Client: What is the target, and where does the binder sit?

Consultant: It is an IrrE N-terminal-like domain-containing protein from Acidobacteriota. The site spans helices and loops, with a hydrophobic patch bordered by charged side chains. Every structure and effect discussed here is computed, not measured.

Client: The target sequence is: MFSDPLVTKLADFVRSVGIGVEACSIDWKSRFPGLDIRQGAVLVDESRLLHPGNILHEAGHIAVHDPVRRCEPKFSPTKGEEMSALAWSYAAAMHLGLGAELVFYPGSFTGWATALVENFVEGRYLGVPLLQRYGMAVEPRLAAERGVQPFPHMLRWVR

The starting minibinder, 85 residues long, is: MSLRERFEKALDEDNEKQQFKAMADLFYLFLAKNPLFEDDPDDDDIPPDEEEFFDLLYAVLKGSSDEEARRAFAELAERLLEALE

Here is the predicted structure of the unmutated complex.
């Protein structure tokens, strides 16, 4: 249970696509302040959570990860999965009617967050190719040829 | 102005937004001309030449130092330009 309506909204969405979200205390060094991944679920310590949009980023990692390995105790995403999780988190923010700055917040991505927002808003979706390879989304130019709605619409939320 | 000339002009400017946009434009044109990133739910492996582009993009966005990120950006752009020529 979360007190912040935004955190609740993000957690509810992540659960709706089939990914577990667990409220707990995180007193170890985790992937982000107040966030970790364990056995295919997002762990959230709301009291330490600095950037709620990272809930979507962590969910994106689970969503694009090799389904055979998704629930392994140690979570080790590939570099391509990192880029795909970036695009996934944007699609989730758009689906929820939230801004791109939720997931590309100031100071993130080695200072490129503003450039990412501008490129995604203008339709330059750098992380989409792996999502497309996994059948999760289709970039705009191919979507028309295939008769489907283009990214940021997701054909599937989980690989 | 050619894609290479536009990109080289962007590299000479101290404007990271324009540089990133120029690189993103190259990447998107590459995708439009190369069917390398087709959906294939039965094949999880990323071909090595496609993986290389993601490795470089990762280094740009998540590199451990400014020097690594800057080198990766230049290398990614050059590989995209070569693929488009």
């Amino acid at each position: 249970m979360f007190s912040d309506p935004l955190v609740t909204k993000l957690a509810d969405f992540v659960r709706s696509v089939g990914i577990g979200v667990e409220a707990c205390s995180i007193d170890w060094k985790s992937r982000f302040p107040g966030l970790d991944i364990r056995q295919g679920a997002v762990l959230v310590d709301e009291s330490r959570l600095l950037h709620p949009g990272n809930i979507l980023h962590e969910a994106g990692h689970i969503a694009v990860h090799d389904p055979v390995r998704r629930c392994e105790p140690k979570f080790s995403p590939t570099k391509g999965e990192e880029m795909s999780a970036l695009a996934w988190s944007y699609a989730a923010a758009m689906h929820l009617g939230l801004g791109a700055e939720l997931v590309f917040y100031p100071g993130s991505f080695t200072g490129w967050a503003t450039a990412l927002v501008e490129n995604f808003v203008e339709g330059r979706y750098l992380g989409v190719p792996l999502l497309q390879r996994y059948g999760m989304a289709v970039e705009p130019r191919l979507a028309a040829e295939r008769g489907v709605q283009p990214f940021p619409h997701m054909l599937r939320w989980v690989r | 102005m050619s894609l290479r000339e536009r990109f080289e002009k962007a590299l000479d400017e101290d404007n990271e937004k324009q540089q990133f946009k120029a690189m993103a434009d190259l990447f998107y044109l590459f995708l439009a001309k190369n069917p390398l990133f087709e959906d294939d739910p039965d094949d999880d492996d990323i071909p090595p030449d496609e993986e290389e582009f993601f490795d470089l993009l990762y280094a740009v966005l998540k590199g451990s130092s400014d020097e690594e990120a800057r080198r990766a950006f230049a290398e990614l752009a050059e590989r995209l330009l070569e693929a488009l020529e």

In the first round, which way does K21D+Y58E+L61H move predicted binding?

Consultant: Downward, and no reliable pose emerges. Beforehand, binder Leu61 nestles among target Met83, Phe109, Trp112 and Leu116, binder Tyr58 lies against target Glu82, and binder Lys21 against target Arg124. Burying a polar histidine or bringing two acids together could explain the loss. The start remains our working design, which only an improvement replaces.

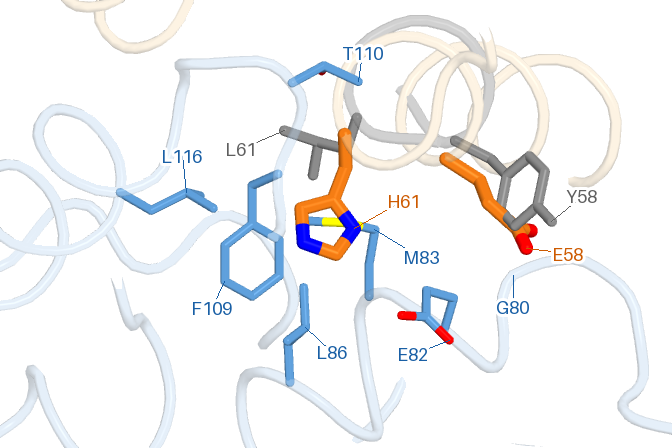
L61H and Y58E near target Glu82, Met83 and Phe109, with old side chains gray, new ones orange and target residues blue. In every panel, a dashed line is a polar contact in that particular model; the description keeps to bonds found in a majority of the models.

Client: Does D25E+Y28F+Y58F make a stronger predicted partner?

Consultant: No, an equivalent one. Binder Phe58 keeps the tyrosine's packing, suggesting its hydroxyl is dispensable. Binder position 25 loses its salt bridge to target Arg124, and position 28 its hydrogen bond to the target's Gly123 backbone, at no evident net cost.

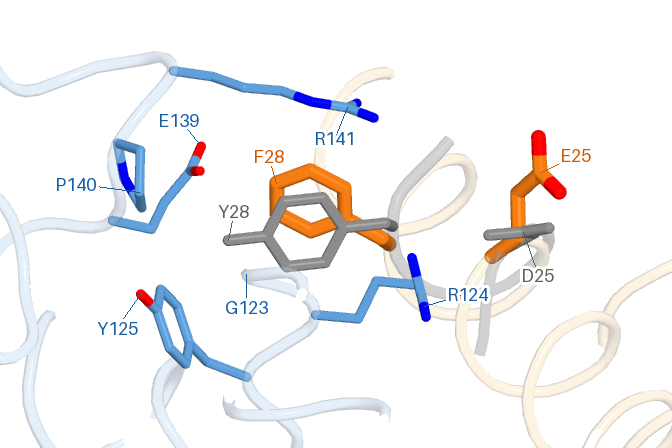
Y28F and D25E beside target Gly123, Arg124 and Arg141.

Client: Is E16S+D44E+L57F enhancing, neutral or detrimental for modelled affinity?

Consultant: Neutral. The replacements take over the old jobs: binder Ser16 touches target Trp112, binder Glu44 pairs with target Arg159, and binder Phe57 meets target Met83 and Leu126. The larger ring finds no additional partner.

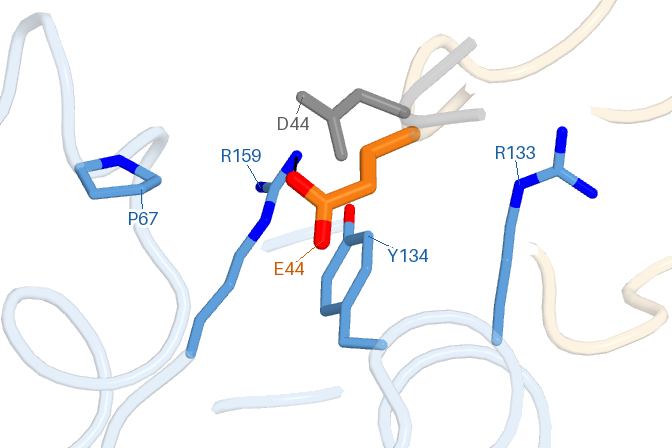
D44E with target Arg133, Tyr134 and Arg159.

Client: Where does F20Y+A24G+V60D send predicted binding?

Consultant: Sharply downward, with no dependable pose. Binder Phe20 and Val60 normally lie against target Trp112, and binder Ala24 against target Leu126. A hydroxyl and a charge probably suit this greasy surface poorly, and glycine can loosen a helix, but their effects cannot be separated.

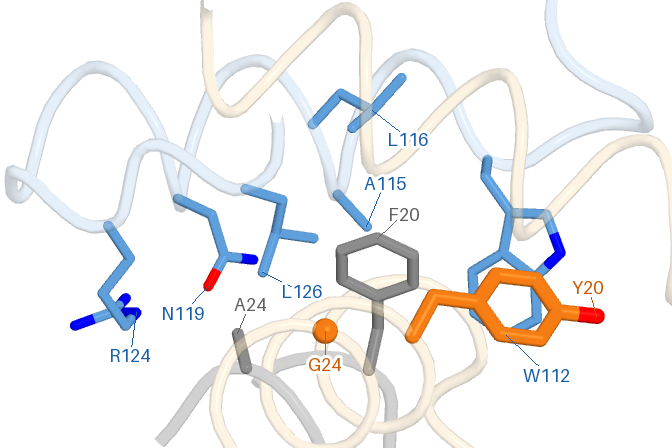
F20Y and A24G laid onto the earlier design's pose, near target Trp112, Leu116 and Leu126.

Client: Should we expect a stronger partner from A22V+L36A+K62H?

Consultant: No, a comparable one. Binder His62 stays against target Phe109 but lacks the lysine's salt bridge to target Glu82, so that pairing looks optional. Binder positions 22 and 36 make little or no contact either way.

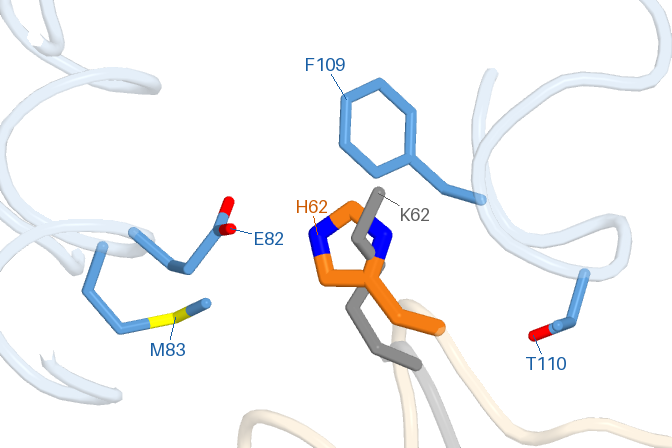
K62H beside target Glu82 and Phe109.

Client: How would you classify E50R+F54D+L61F?

Consultant: Neutral for predicted affinity. The binder loses Glu50's salt bridge to target Arg133 and Phe54's packing on target Gly80, Met83, Pro129 and Leu130. Binder Phe61 keeps the leucine's hydrophobic neighbours and adds target Leu126, while binder Asp55 pairs with target Lys79. Those gains may offset the losses.

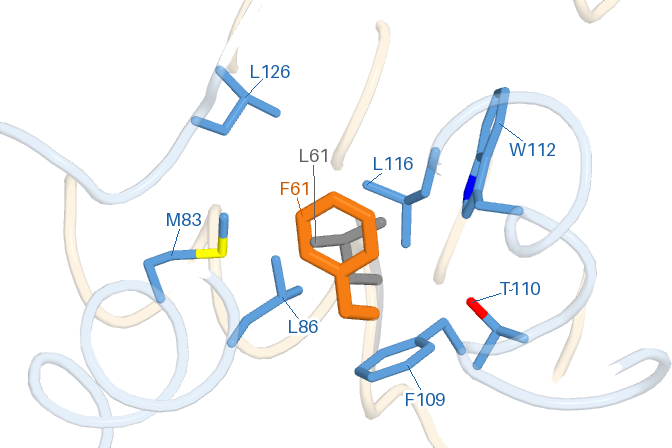
L61F among target Met83, Phe109, Trp112, Leu116 and Leu126.

Client: Does K21A+A24T+D40K shift computed binding in either direction?

Consultant: It stays put. Removing binder Lys21 takes a positive charge away from target Arg124, and binder Thr24 adds a hydrogen bond to target Asn119. However, binder Asp25 loses its salt bridge to that arginine, perhaps cancelling any benefit. Binder position 40 remains peripheral.

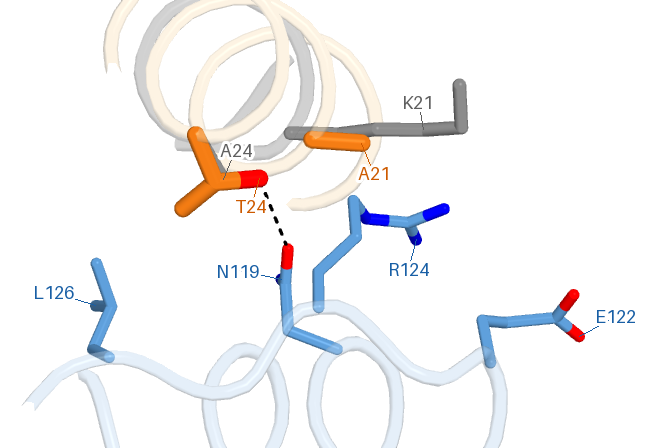
A24T and K21A near target Asn119, Arg124 and Leu126.

Client: Is P47Q+E50D+K62Q predicted to bind more strongly than the working design?

Consultant: No, about equally. Binder positions 47 and 50 both let go of target Arg133, with aspartate perhaps too short to reach. Binder Gln62 trades the salt bridge with target Glu82 for a hydrogen bond to target Arg31.

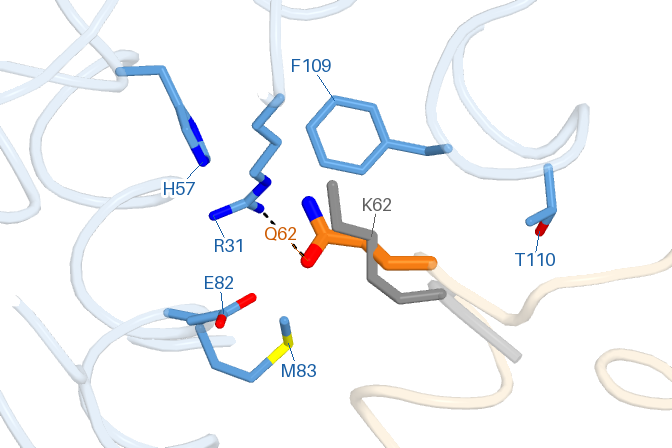
K62Q with target Arg31, Glu82 and Phe109.

Client: What kind of effect does E16K+D25E+D44E have on modelled affinity?

Consultant: A neutral one. Despite the charge reversal, binder Lys16 still leans on target Trp112, and it adds a hydrogen bond to the target's Thr110 backbone. The lengthened acids lose their salt bridges to target Arg124 and Arg159; such pairs often contribute little when exposed to water.

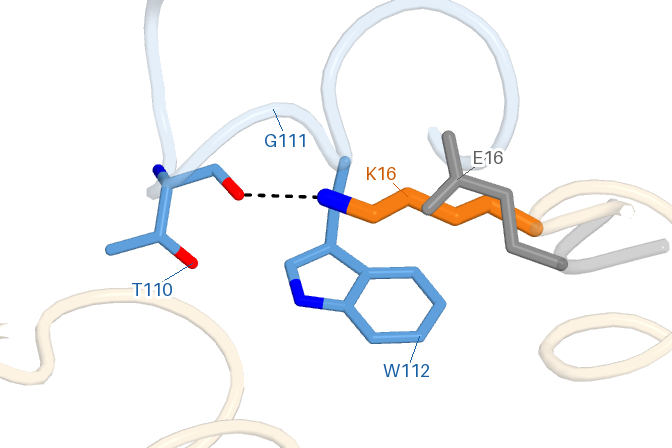
E16K beside target Thr110, Gly111 and Trp112.

Client: Which way, if any, does E38V+D39P+P48A move predicted binding?

Consultant: Neither way. Binder Pro39 still touches target Arg133 but cannot keep the aspartate's salt bridge to target Arg146. Binder positions 38 and 48 hardly engage before or after, so this loop appears tolerant.

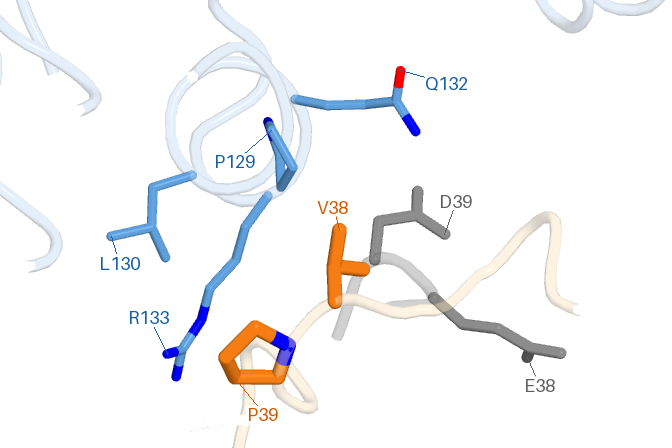
D39P and E38V near target Gln132 and Arg133, with the old binder laid onto the new pose.

Client: Would F37G+D43E+D45N give the target a stronger partner?

Consultant: No, the prediction is much the same, so we still build on the start. Binder position 37 leaves target Pro129, and binder positions 43 and 45 lose their bonds to target Arg133. Binder Leu36 now covers that proline, possibly standing in for the missing ring.

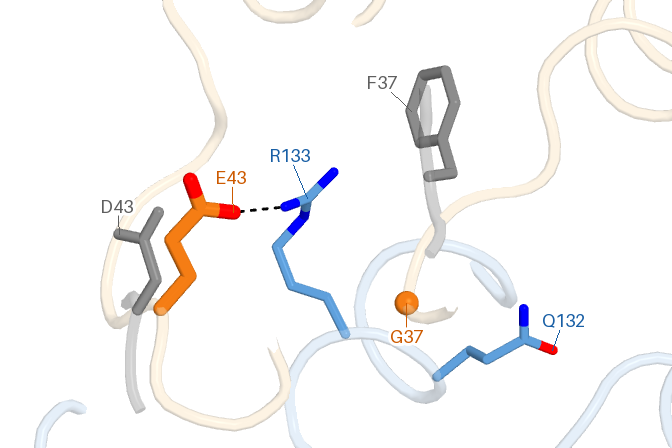
F37G and D43E near target Gln132 and Arg133, with the old binder laid onto the new pose.

Client: Is K21A+Y28N+I46Y enhancing, neutral or detrimental?

Consultant: Enhancing for predicted affinity, and it becomes the working design. Where binder Tyr28 lies against target Arg124 and Arg141, the smaller Asn28 hydrogen-bonds to the target's Tyr125 backbone. Binder Ala21 removes a like charge beside target Arg124, binder position 46 leaves target Leu130, and binder Lys17 switches its salt bridge from target Glu118 to Glu122. K21A also appears in a neutral round, so charge relief alone may not explain the gain.

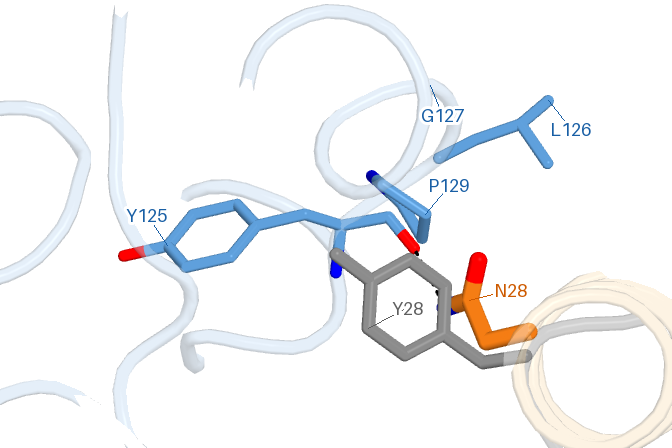
Y28N near target Tyr125, Leu126 and Gly127, with the old binder laid onto the new pose.

Client: From there, in what direction does E16N+A32L+L57A take computed binding?

Consultant: Strongly upward, and all three changes join the working design. Binder Leu32 reaches target Pro129 and Glu139, where alanine has no lasting contact. Binder Ala57 keeps target Met83 but releases Leu126, and binder Asn16 stays on target Trp112. Elsewhere, binder Asp25 pairs with target Arg141, and binder Asn28 bonds to the target's Gly127 backbone. Adding bulk to one helix while trimming the other may seat the binder better, though no change is isolated.

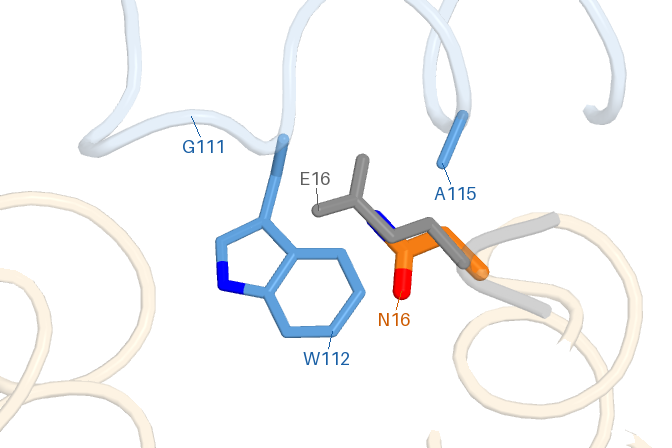
E16N beside target Gly111, Trp112 and Ala115.

Client: Does P35L+E38V+D39P make a stronger predicted partner than that?

Consultant: No, an equivalent one, so it is set aside. Binder Leu35 gains packing on target Gln132 and Arg133, while binder Leu31 loses its backbone hydrogen bond to that arginine. Binder positions 38 and 39 have no stable contact in either version.

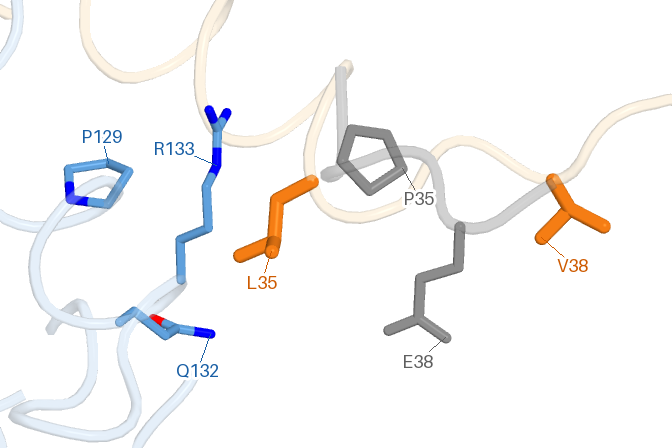
P35L and E38V near target Pro129, Gln132 and Arg133.

Client: How do you class F20I+D39P+D43E for expected affinity?

Consultant: Detrimental. Binder Ile20 keeps target Trp112 and Ala115 and picks up Asn119, but loses the phenylalanine's reach to target Leu116 and Leu126. Binder Asp25 also loses its salt bridge. Neither loop position holds the target before or after, so the missing ring is the likeliest cause.

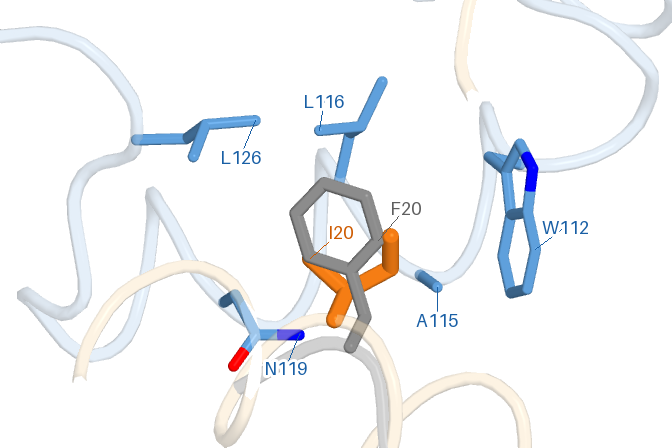
F20I among target Trp112, Ala115, Leu116 and Leu126.

Client: Which way does predicted binding go with K17L+E50F+F54Q?

Consultant: Far downward. The binder gives up two salt bridges, Lys17 to target Glu122 and Glu50 to target Arg133, for nonpolar contacts. Binder Gln54 lacks the old ring's contact with target Leu130, and binder Asp55 loses its pairing with target Lys79. Binder positions 50 and 54 tolerate changes in the starting design, which casts suspicion on K17L, although they may matter more in this one.

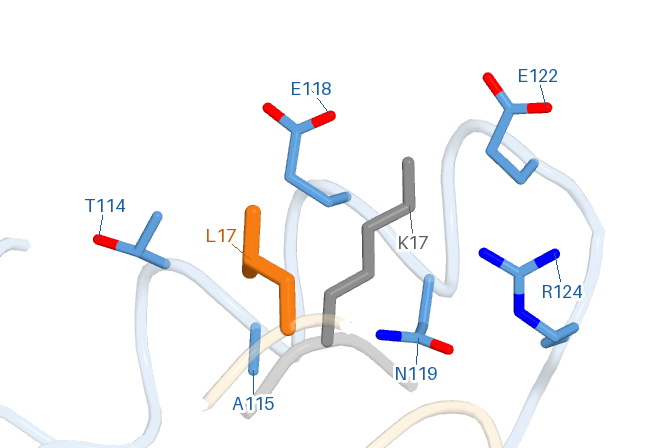
K17L near target Ala115, Glu118 and Glu122.

Client: Could K17N+D55E+L61H give a stronger partner?

Consultant: No, a much weaker one is predicted, with no trustworthy pose. In the working design, binder Lys17 and Asp55 pair with target Glu122 and Lys79, and binder Leu61 rests on target Phe109. Both rounds containing L61H lose the pose, suggesting histidine suits this hydrophobic spot poorly, though it never comes alone.

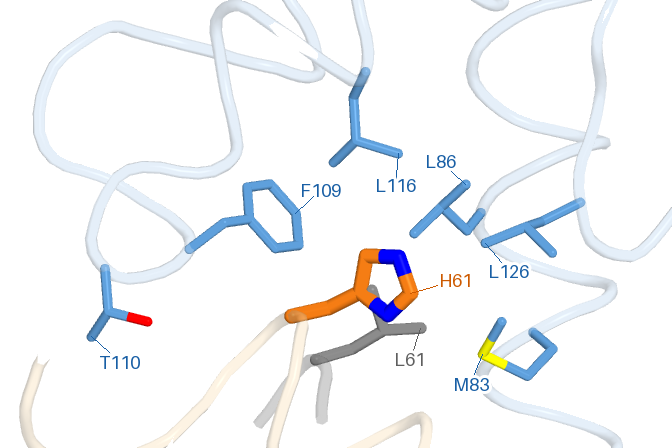
L61H among target Met83, Phe109, Thr110 and Leu116.

Client: How would you rate the effect of F20I+D55W+V60E on modelled affinity?

Consultant: Severely detrimental, and the binder cannot be placed with confidence. The changes remove binder Phe20's ring, the acid facing target Lys79, and the valine against target Trp112. Both rounds putting an acid at binder position 60 fare very badly, plausibly because burying charge is costly, but both also alter position 20.

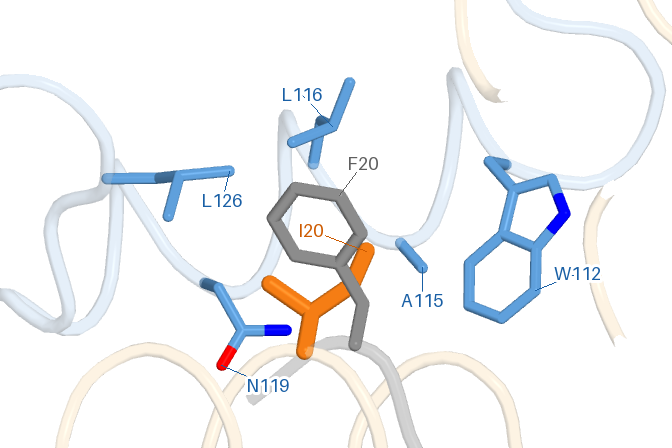
F20I with target Trp112, Leu116, Asn119 and Leu126.

Client: Which design comes out best overall?

Consultant: The one carrying E16N+K21A+Y28N+A32L+I46Y+L57A. Its predicted binding is far better than the start's, and its interface is modelled with confidence.

Its sequence is: MSLRERFEKALDEDNNKQQFAAMADLFNLFLLKNPLFEDDPDDDDYPPDEEEFFDLAYAVLKGSSDEEARRAFAELAERLLEALE

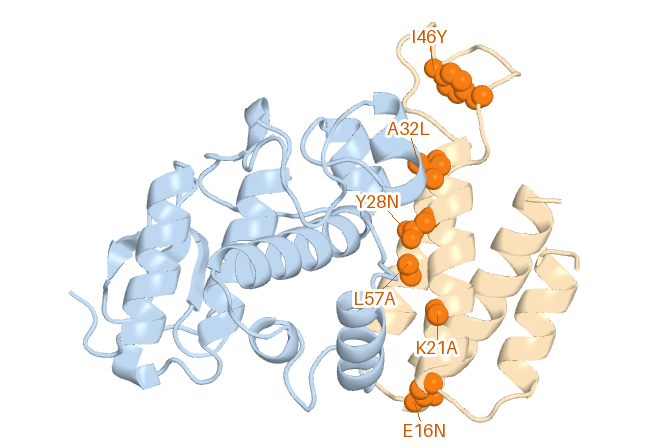
The whole final complex, with the target pale blue, the binder pale orange and side chains that differ from the start as orange spheres.

Client: So what does this target want from a binder?

Consultant: The predictions favor a hydrophobic centre carried by two binder helices: phenylalanine at 20 against target Trp112, Leu116 and Leu126, valine at 60 against that tryptophan, and leucine, or perhaps phenylalanine, at 61 against target Phe109.

Around it, they favor a combination of binder Asn28 bonding to the target backbone, binder Leu32 covering target Pro129, and alanines at binder positions 21 and 57, though these arrive in groups and share the credit. Binder Lys17, facing target Glu122, looks worth keeping, as, less certainly, do binder Glu50, Phe54, Asp55 and an aromatic ring at 58. Changes in the binder's acidic loop mostly make little difference.

The predictions disfavor combinations that put histidine at binder position 61, place an acid at 60, or replace the binder's Phe20 or Lys17.